# Editing a minibinder against a GNAT family acetyltransferase

The target is an acetyltransferase (GNAT) family protein from Eubacteriales, possibly a single domain of it.

Target sequence: MVLAAARNEADKRIGGSDMFQMRYLAESDKEYWYTLDKHLPEAEFIKKVTDKRGYIILDDEKPIGILRYNMFWDNTPFLTLIYIDFAYHKKGYGRKAMEFWENEMFMVKAL

Starting 73-residue minibinder: EIGYQFEIDPEFFSLAEENGFDFSGIDEILPYIDKNGNYAILTYAKEENTYEYTEISKEEFEKLKEVIYEYVN

Predicted structure:
């Protein structure tokens, strides 16, 4: 979703929070993913990539955390893991990631 | 319809208790909004291997979500 003009003016701020991003997990993220989510079976990692149920959390294009979810009871998304690299704790990144994911799920559900 | 699945560790337990939630004996919670718009929580007690379903108010759900936000910072 891109409604750029007015939002661009609001995003002129000092600090790394201006560059918060999330993107879908890719196979190339495997090494990074497992530094934070050490016990996920490899088959489940592949499913997270294939089904787009995993995300990489970024600050200024640098990976700072991960998020994954499952669909329960046919079609209810449940956030099942969010993990922020300890170096980035207490900067509000967990809340930003949860809010991003919640909005993504709302957009998917809105028909 | 959206939900959260959380294992209860000591830090989360303490934050939840500060906000009026007593998860004594509970190892995992799944707060969610069902397809009918009802707010609910499933709680899992590992020692008993049981799940319990409890309807909660919108206010309780939102308060619990704020605890989760604080926990994940």
């Amino acid at each position: 979703m891109v409604l750029a003009a007015a939002r661009n003016e609001a995003d002129k701020r000092i600090g790394g929070s201006d560059m918060f991003q999330m993107r879908y997990l890719a196979e190339s993220d495997k090494e990074y993913w497992y530094t934070l989510d050490k016990h996920l079976p490899e088959a489940e990692f592949i499913k997270k990539v294939t089904d787009k149920r995993g995300y990489i959390i970024l600050d200024d294009e640098k990976p700072i955390g991960i998020l994954r979810y499952n669909m329960f009871w046919d079609n209810t998304p449940f956030l099942t893991l969010i993990y922020i690299d300890f170096a980035y704790h207490k900067k509000g990144y967990g809340r930003k990631a949860m809010e991003f994911w919640e909005n993504e799920m709302f957009m998917v559900k809105a028909l | 319809e959206i939900g959260y699945q959380f294992e209860i560790d000591p830090e989360f337990f303490s934050l939840a208790e500060e906000n009026g939630f007593d998860f004594s004996g509970i190892d995992e919670i799944l707060p969610y909004i069902d397809k009918n718009g009802n707010y609910a929580i499933l709680t899992y007690a590992k020692e008993e291997n049981t799940y319990e379903y409890t309807e909660i108010s919108k206010e309780e759900f939102e308060k619990l979500k704020e605890v989760i936000y604080e926990y994940v910072n």

The site comprised a target strand around Pro77 to Thr80, nearby aromatics Phe72, Trp73 and Phe78, and a loop running from Lys90 into a helix bearing Arg95, Met98, Glu99, Trp101 and Glu102. The binder's first strand paired with the target strand, and its second helix lay against the target helix.

Every structure and binding outcome here came from computation, not experiment. A script chose the edits, all in the binder, and each candidate was compared with its parent, the best design up to that point.

## 1. Positions 3 and 66

Changing glycine 3 to serine and glutamate 66 to serine was strongly disfavored by the calculation. No reliable binding arrangement emerged. In the parent, Gly3 made backbone hydrogen bonds with target Pro77 and Leu79, while Glu66 formed a salt bridge with target Arg95. A side chain at position 3 may have crowded the strand pairing, but the lost charge could also have contributed.

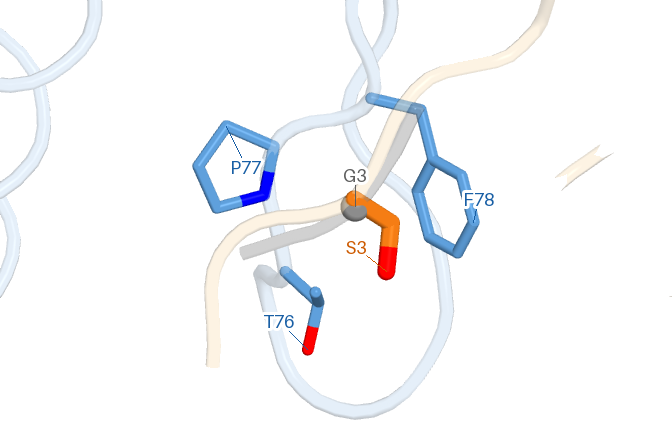
Glycine 3 to serine near target Thr76, Pro77 and Phe78, with old side chains gray, new ones orange and target residues blue. Only one of the repeated predictions is pictured each time, with dashes for its possible hydrogen bonds; the description keeps to bonds found in a majority of the models.

## 2. Positions 4 and 66

Tyrosine 4 to glutamate, together with glutamate 66 to phenylalanine, was predicted to be very harmful. Again the complex could not be modelled with confidence. Tyr4 had nestled among target Leu79, Met98 and Trp101 and hydrogen-bonded to Glu102. A carboxylate would probably suit that oily, acid-edged spot poorly, although the partner of target Arg95 was removed too.

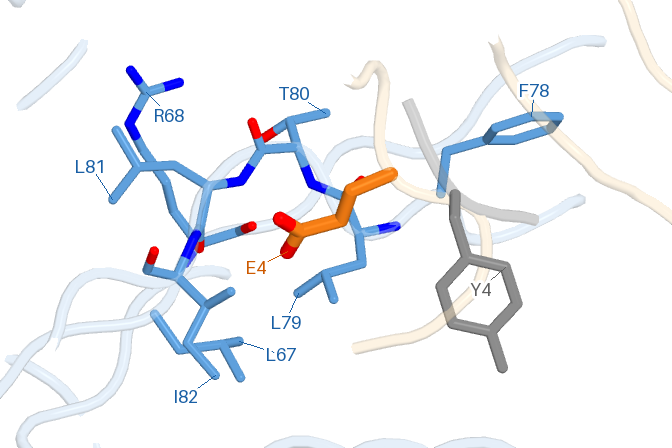
Tyrosine 4 to glutamate, laid onto the parent's pose, near target Phe78, Leu79 and Thr80.

## 3. Positions 65 and 66

This candidate changed lysine 65 to glutamate and glutamate 66 to lysine, and the calculation disfavored it heavily. It yielded no dependable pose. Lys65 had paired with target Glu102, and Glu66 with target Arg95. The swap preserved net charge but would set like against like at both places, suggesting that the placement of charges mattered.

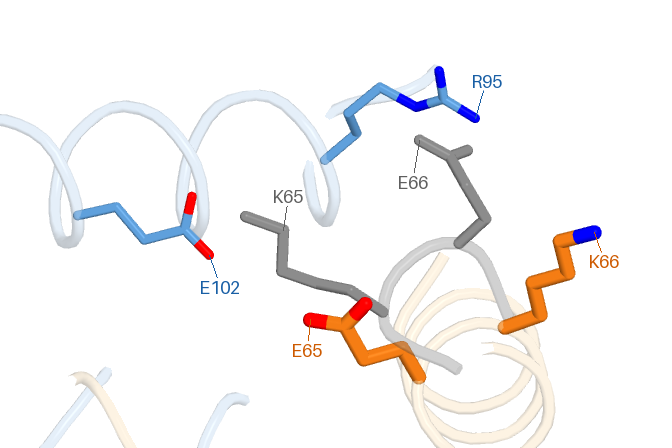
Lysine 65 to glutamate and glutamate 66 to lysine beside target Arg95 and Glu102.

## 4. Position 1

Glutamate 1 to glycine was favored by the calculation, and the candidate became the parent. Glu1, at the binder's tip, had rested against target Thr76 and formed a salt bridge with Lys109. Gly1 only grazed those residues and Pro77. The contacts did not explain the gain, though exposed salt bridges at mobile chain ends often contribute little.

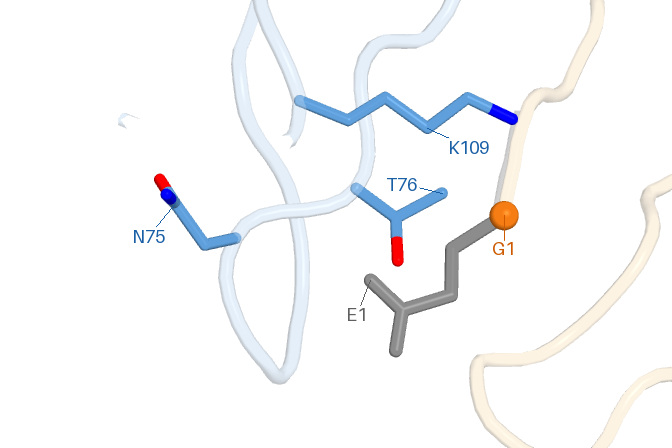
Glycine replacing glutamate 1 near target Asn75, Thr76 and Lys109.

## 5. Positions 11 and 65

Glutamate 11 to leucine with lysine 65 to alanine was predicted to be harmful. Position 11, in the first helix, had no lasting target contact either way. Ala65 gave up the salt bridge to target Glu102, the likelier cause. Elsewhere, binder Tyr69 settled against Glu102, and binder Tyr4 lost touch with target Trp101.

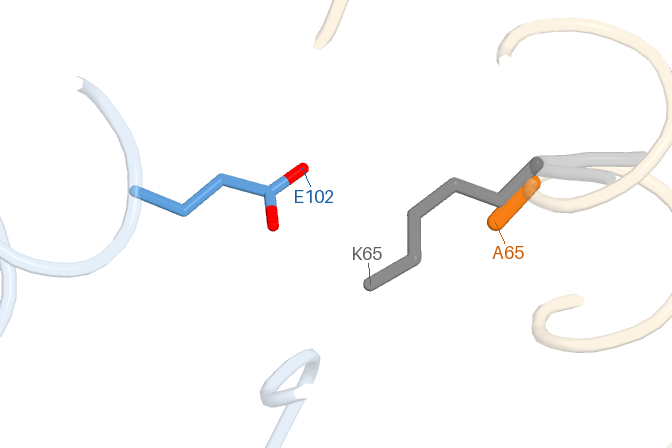
Lysine 65 to alanine opposite target Glu102.

## 6. Positions 7 and 35

Glutamate 7 to aspartate and lysine 35 to arginine were together predicted to be harmless, with no real gain, so the parent stayed. Strand position 7 remained clear of the target. In a binder loop, Lys35 had merely brushed target Asn75, whereas Arg35 reached Asp74 and formed a salt bridge. At this peripheral spot, the cost of shedding water may have offset the attraction.

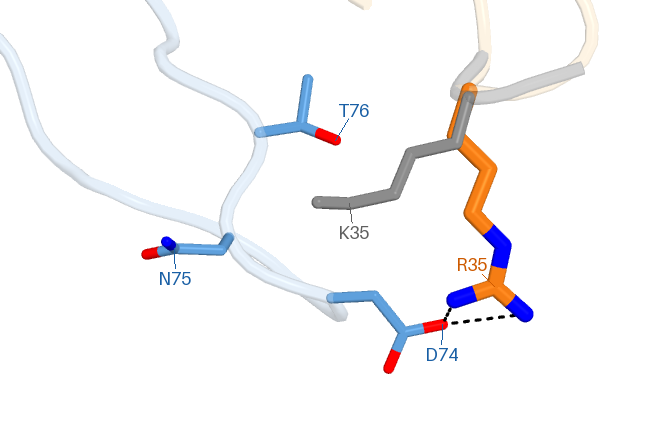
Lysine 35 to arginine beside target Asp74, Asn75 and Thr76.

## 7. Positions 6 and 72

Phenylalanine 6 to arginine, combined with valine 72 to proline, was sharply disfavored by the calculation. Neither residue at position 6 held a steady target contact. Val72, ending the second helix, had fitted against target Ile82, Gly94 and Met98, while Pro72 kept only Ile82. Binder Asn73 also lost its backbone hydrogen bond with target Lys90. Proline plausibly distorted the helix end, though Arg6 could have unsettled the binder's fold.

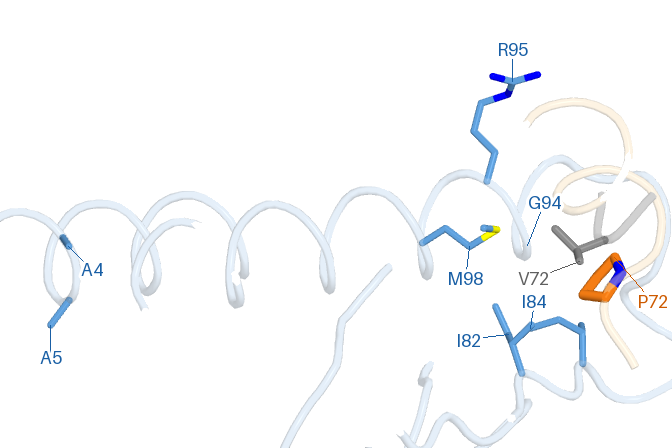
Valine 72 to proline among target Ile82, Gly94 and Met98.

## 8. Positions 6 and 30

The calculation disfavored phenylalanine 6 to tyrosine paired with leucine 30 to methionine. Tyr6 made only glancing contact with target Ile82. On the second strand, Met30 retained leucine's contacts with target Phe72 and Phe78 and added Trp73, but binder Tyr4 slipped away from target Trp101. Extra reach in one place may have compromised the fit in another.

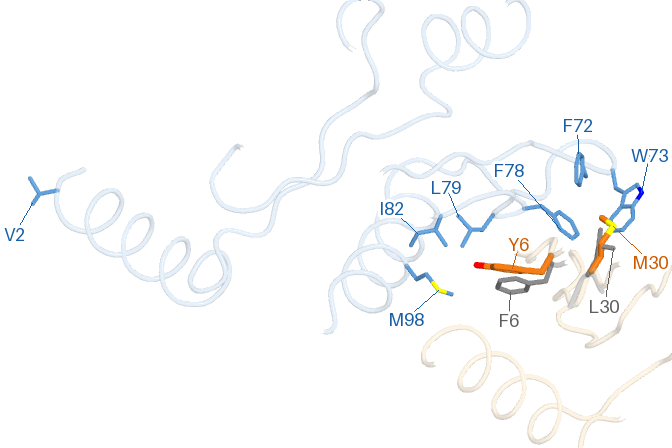
Leucine 30 to methionine and phenylalanine 6 to tyrosine, with target Phe72, Trp73, Phe78 and Ile82.

## 9. Positions 11 and 65

Glutamate 11 to aspartate plus lysine 65 to glutamate proved harmful in the prediction. Position 11 still made no stable contact. Glu65 replaced the salt bridge to target Glu102 with a close approach of like charges, and binder Tyr4 again lost target Trp101. Alongside the alanine result, this suggested a preference for positive charge at 65, though neither edit was tested alone.

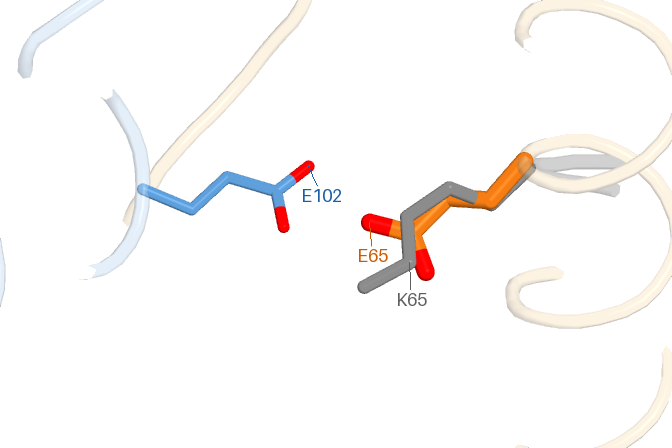
Lysine 65 to glutamate facing target Glu102.

## 10. Position 73

Asparagine 73 to aspartate left the predicted binding essentially unchanged, and the parent was retained. This last binder residue already shared a backbone hydrogen bond with target Lys90 and bonded to the backbone of Gly92. Asp73 kept these and added bonds to the backbone of Tyr93 and Gly94. Carboxylates suit the free amide groups at the start of a helix, yet the extra bonds brought no clear advantage here.

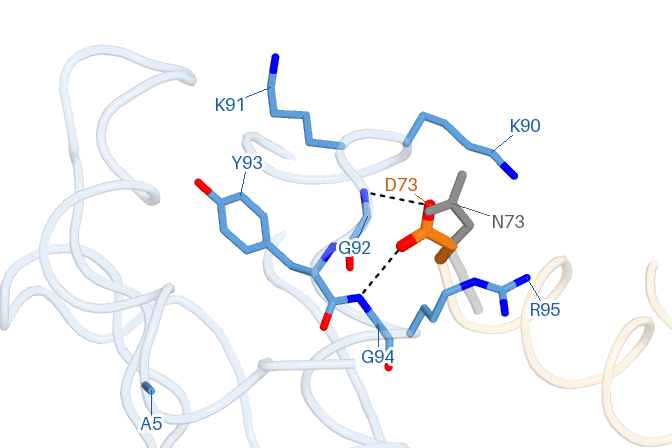
Asparagine 73 to aspartate beside target Lys90 through Arg95.

## 11. Positions 68 and 73

Isoleucine 68 to leucine, with asparagine 73 to aspartate, was predicted to be helpful, and both edits were carried forward. Leu68 lay against target Met98 as isoleucine had, and Asp73 repeated its backbone bonding. Binder Phe6 now touched target Leu79, and binder Tyr69 reached target Glu99. Since Asp73 alone had been neutral, the gain pointed to Leu68, by itself or in combination. Leucine generally suits helices better and may have eased the fit.

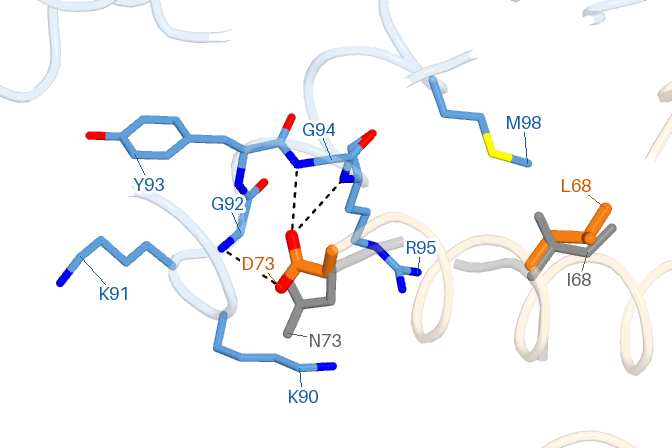
Asparagine 73 to aspartate and isoleucine 68 to leucine, with target Lys90 through Arg95 and Met98.

## 12. Positions 12 and 69

Phenylalanine 12 to leucine and tyrosine 69 to lysine were jointly favored by the calculation, giving a new parent. Position 12, in the first helix, stayed away from the target. Lys69 preserved tyrosine's contacts with target Arg95, Met98 and Glu99, and replaced a hydrogen bond to Glu102 with salt bridges to Glu99 and Glu102. A long aliphatic stem with a positive tip seemed well matched to this surface, although Leu12 may have shared the credit.

Binder Lys65 also leaned onto target Glu102, and binder Glu70 and Asp73 gained hydrogen bonds to target Lys90 and Lys91, respectively. Binder Phe6 left target Leu79.

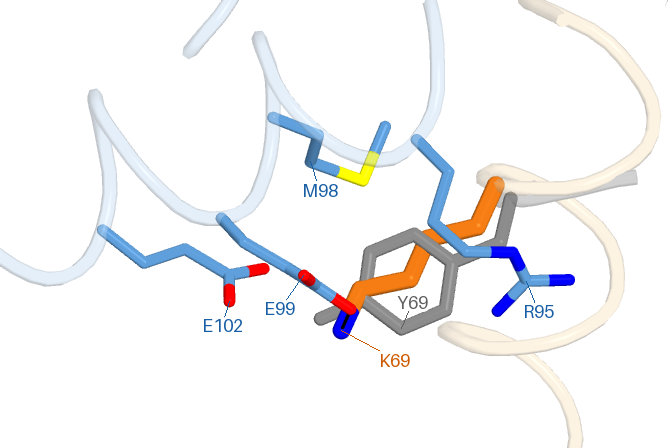
Tyrosine 69 to lysine among target Arg95, Met98, Glu99 and Glu102.

## 13. Position 69

Lysine 69 to tryptophan was predicted to do harm. The ring still covered target Arg95 and Met98 but could not form lysine's salt bridges. Binder Leu68 regained contact with Met98, while Lys65 drew back from target Glu102, and binder Glu11 and Glu66 lost salt bridges to target Lys90 and Arg95. This lone edit supported the inference that charge served position 69 better than aromatic bulk.

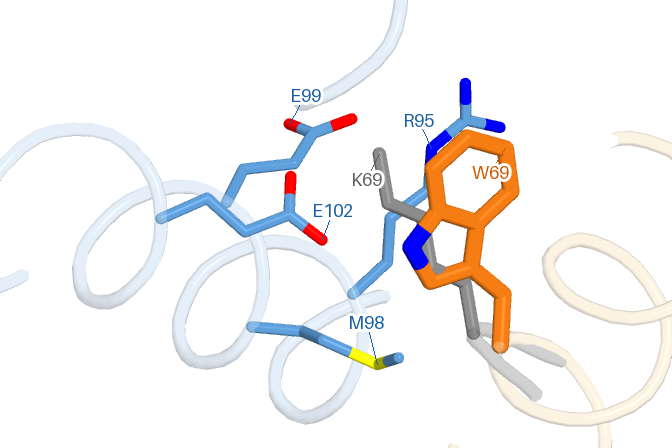
Lysine 69 to tryptophan against target Arg95, Met98, Glu99 and Glu102.

## 14. Positions 4 and 72

The calculation disfavored the candidate combining tyrosine 4 to phenylalanine and valine 72 to arginine. Phe4 kept the ring's packing but lacked the hydroxyl that bonded to target Glu102. Arg72 hydrogen-bonded to the backbone of target Ile82 while abandoning Gly94 and Met98. Binder Glu11, Glu70 and Asp73 also lost links to target Lys90 or Lys91. Either edit could have been responsible.

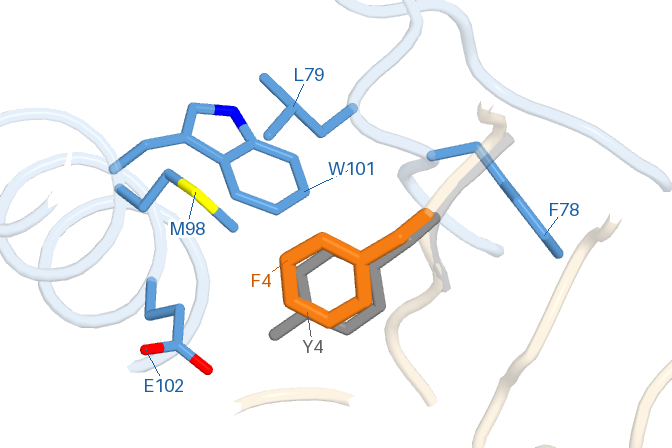
Tyrosine 4 to phenylalanine near target Leu79, Met98, Trp101 and Glu102.

## 15. Position 4

On its own, tyrosine 4 to histidine was predicted to be severely harmful. His4 still hydrogen-bonded to target Glu102 and touched Leu79 and Met98, but it no longer packed against Trp101 or Glu102. Binder Lys69 lost its salt bridge to Glu102, and added contacts from binder Phe6 to target Leu79 and binder Leu30 to target Phe72 did not compensate. The hydrogen bond apparently was not enough without a larger, more hydrophobic ring.

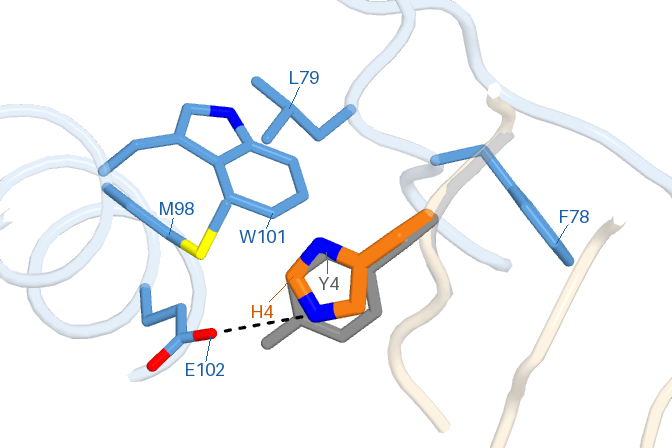
Histidine in place of tyrosine 4, near target Leu79, Met98, Trp101 and Glu102.

## 16. Positions 2 and 72

Isoleucine 2 to arginine, along with valine 72 to alanine, was disfavored by the calculation. Ile2 had spanned target Trp101, Glu102 and Met105, whereas Arg2 touched only Trp101. Ala72 kept target Ile82 and Met98 but lost Gly94. Both edits thinned the packing, so their effects could not be separated.

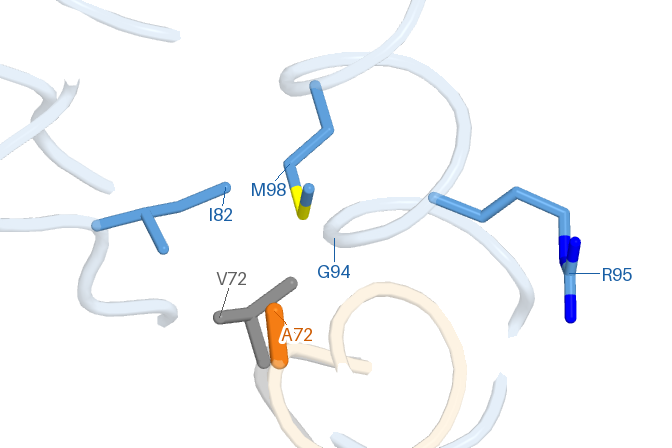
Valine 72 to alanine beside target Ile82, Gly94 and Met98.

## The best design and what the target prefers

Candidate 12 was the best overall, carrying Gly1, Leu12, Leu68, Lys69 and Asp73. Its interface was modelled with confidence, and the calculation favored it greatly over the start.

Final sequence: GIGYQFEIDPELFSLAEENGFDFSGIDEILPYIDKNGNYAILTYAKEENTYEYTEISKEEFEKLKEVLKEYVD

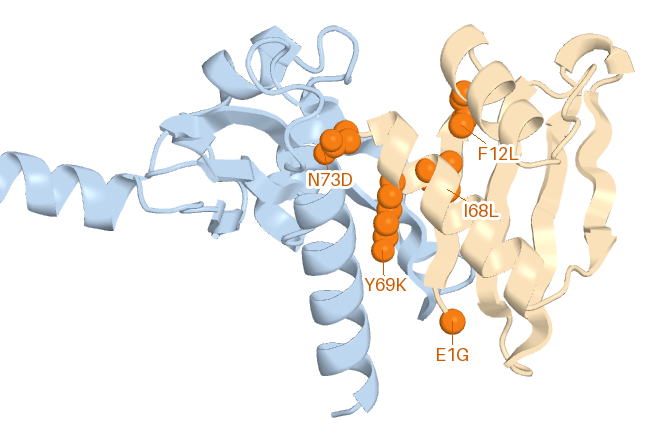
The final complex, with the target pale blue, the binder pale orange and side chains that differ from the start as orange spheres.

The predictions favored a first strand paired with target Pro77 and Leu79 through binder Gly3 and Gln5, with hydrophobic Ile2 against target Trp101 and Met105. Position 4 did best as tyrosine, which offered both a broad ring and a hydroxyl for target Glu102. Binder Leu30, Tyr32 and Leu42 covered target Trp73 and Phe78, though only position 30 was varied.

Along the second helix, they favored lysines at 65 and 69 facing the target's Glu99 and Glu102 patch, leucine at 68, and compact, nonpolar valine at 72. Glu66 opposite target Arg95 appeared worth keeping, although it was never edited alone. Asp73 fitted the start of the target helix but gave no gain by itself.

The predictions argued against acids near target Glu102, a smaller polar ring at 4, tryptophan at 69 and, with less certainty, serine at 3 or proline, arginine or alanine at 72. They gave little reason to pursue peripheral salt bridges from positions 1 or 35.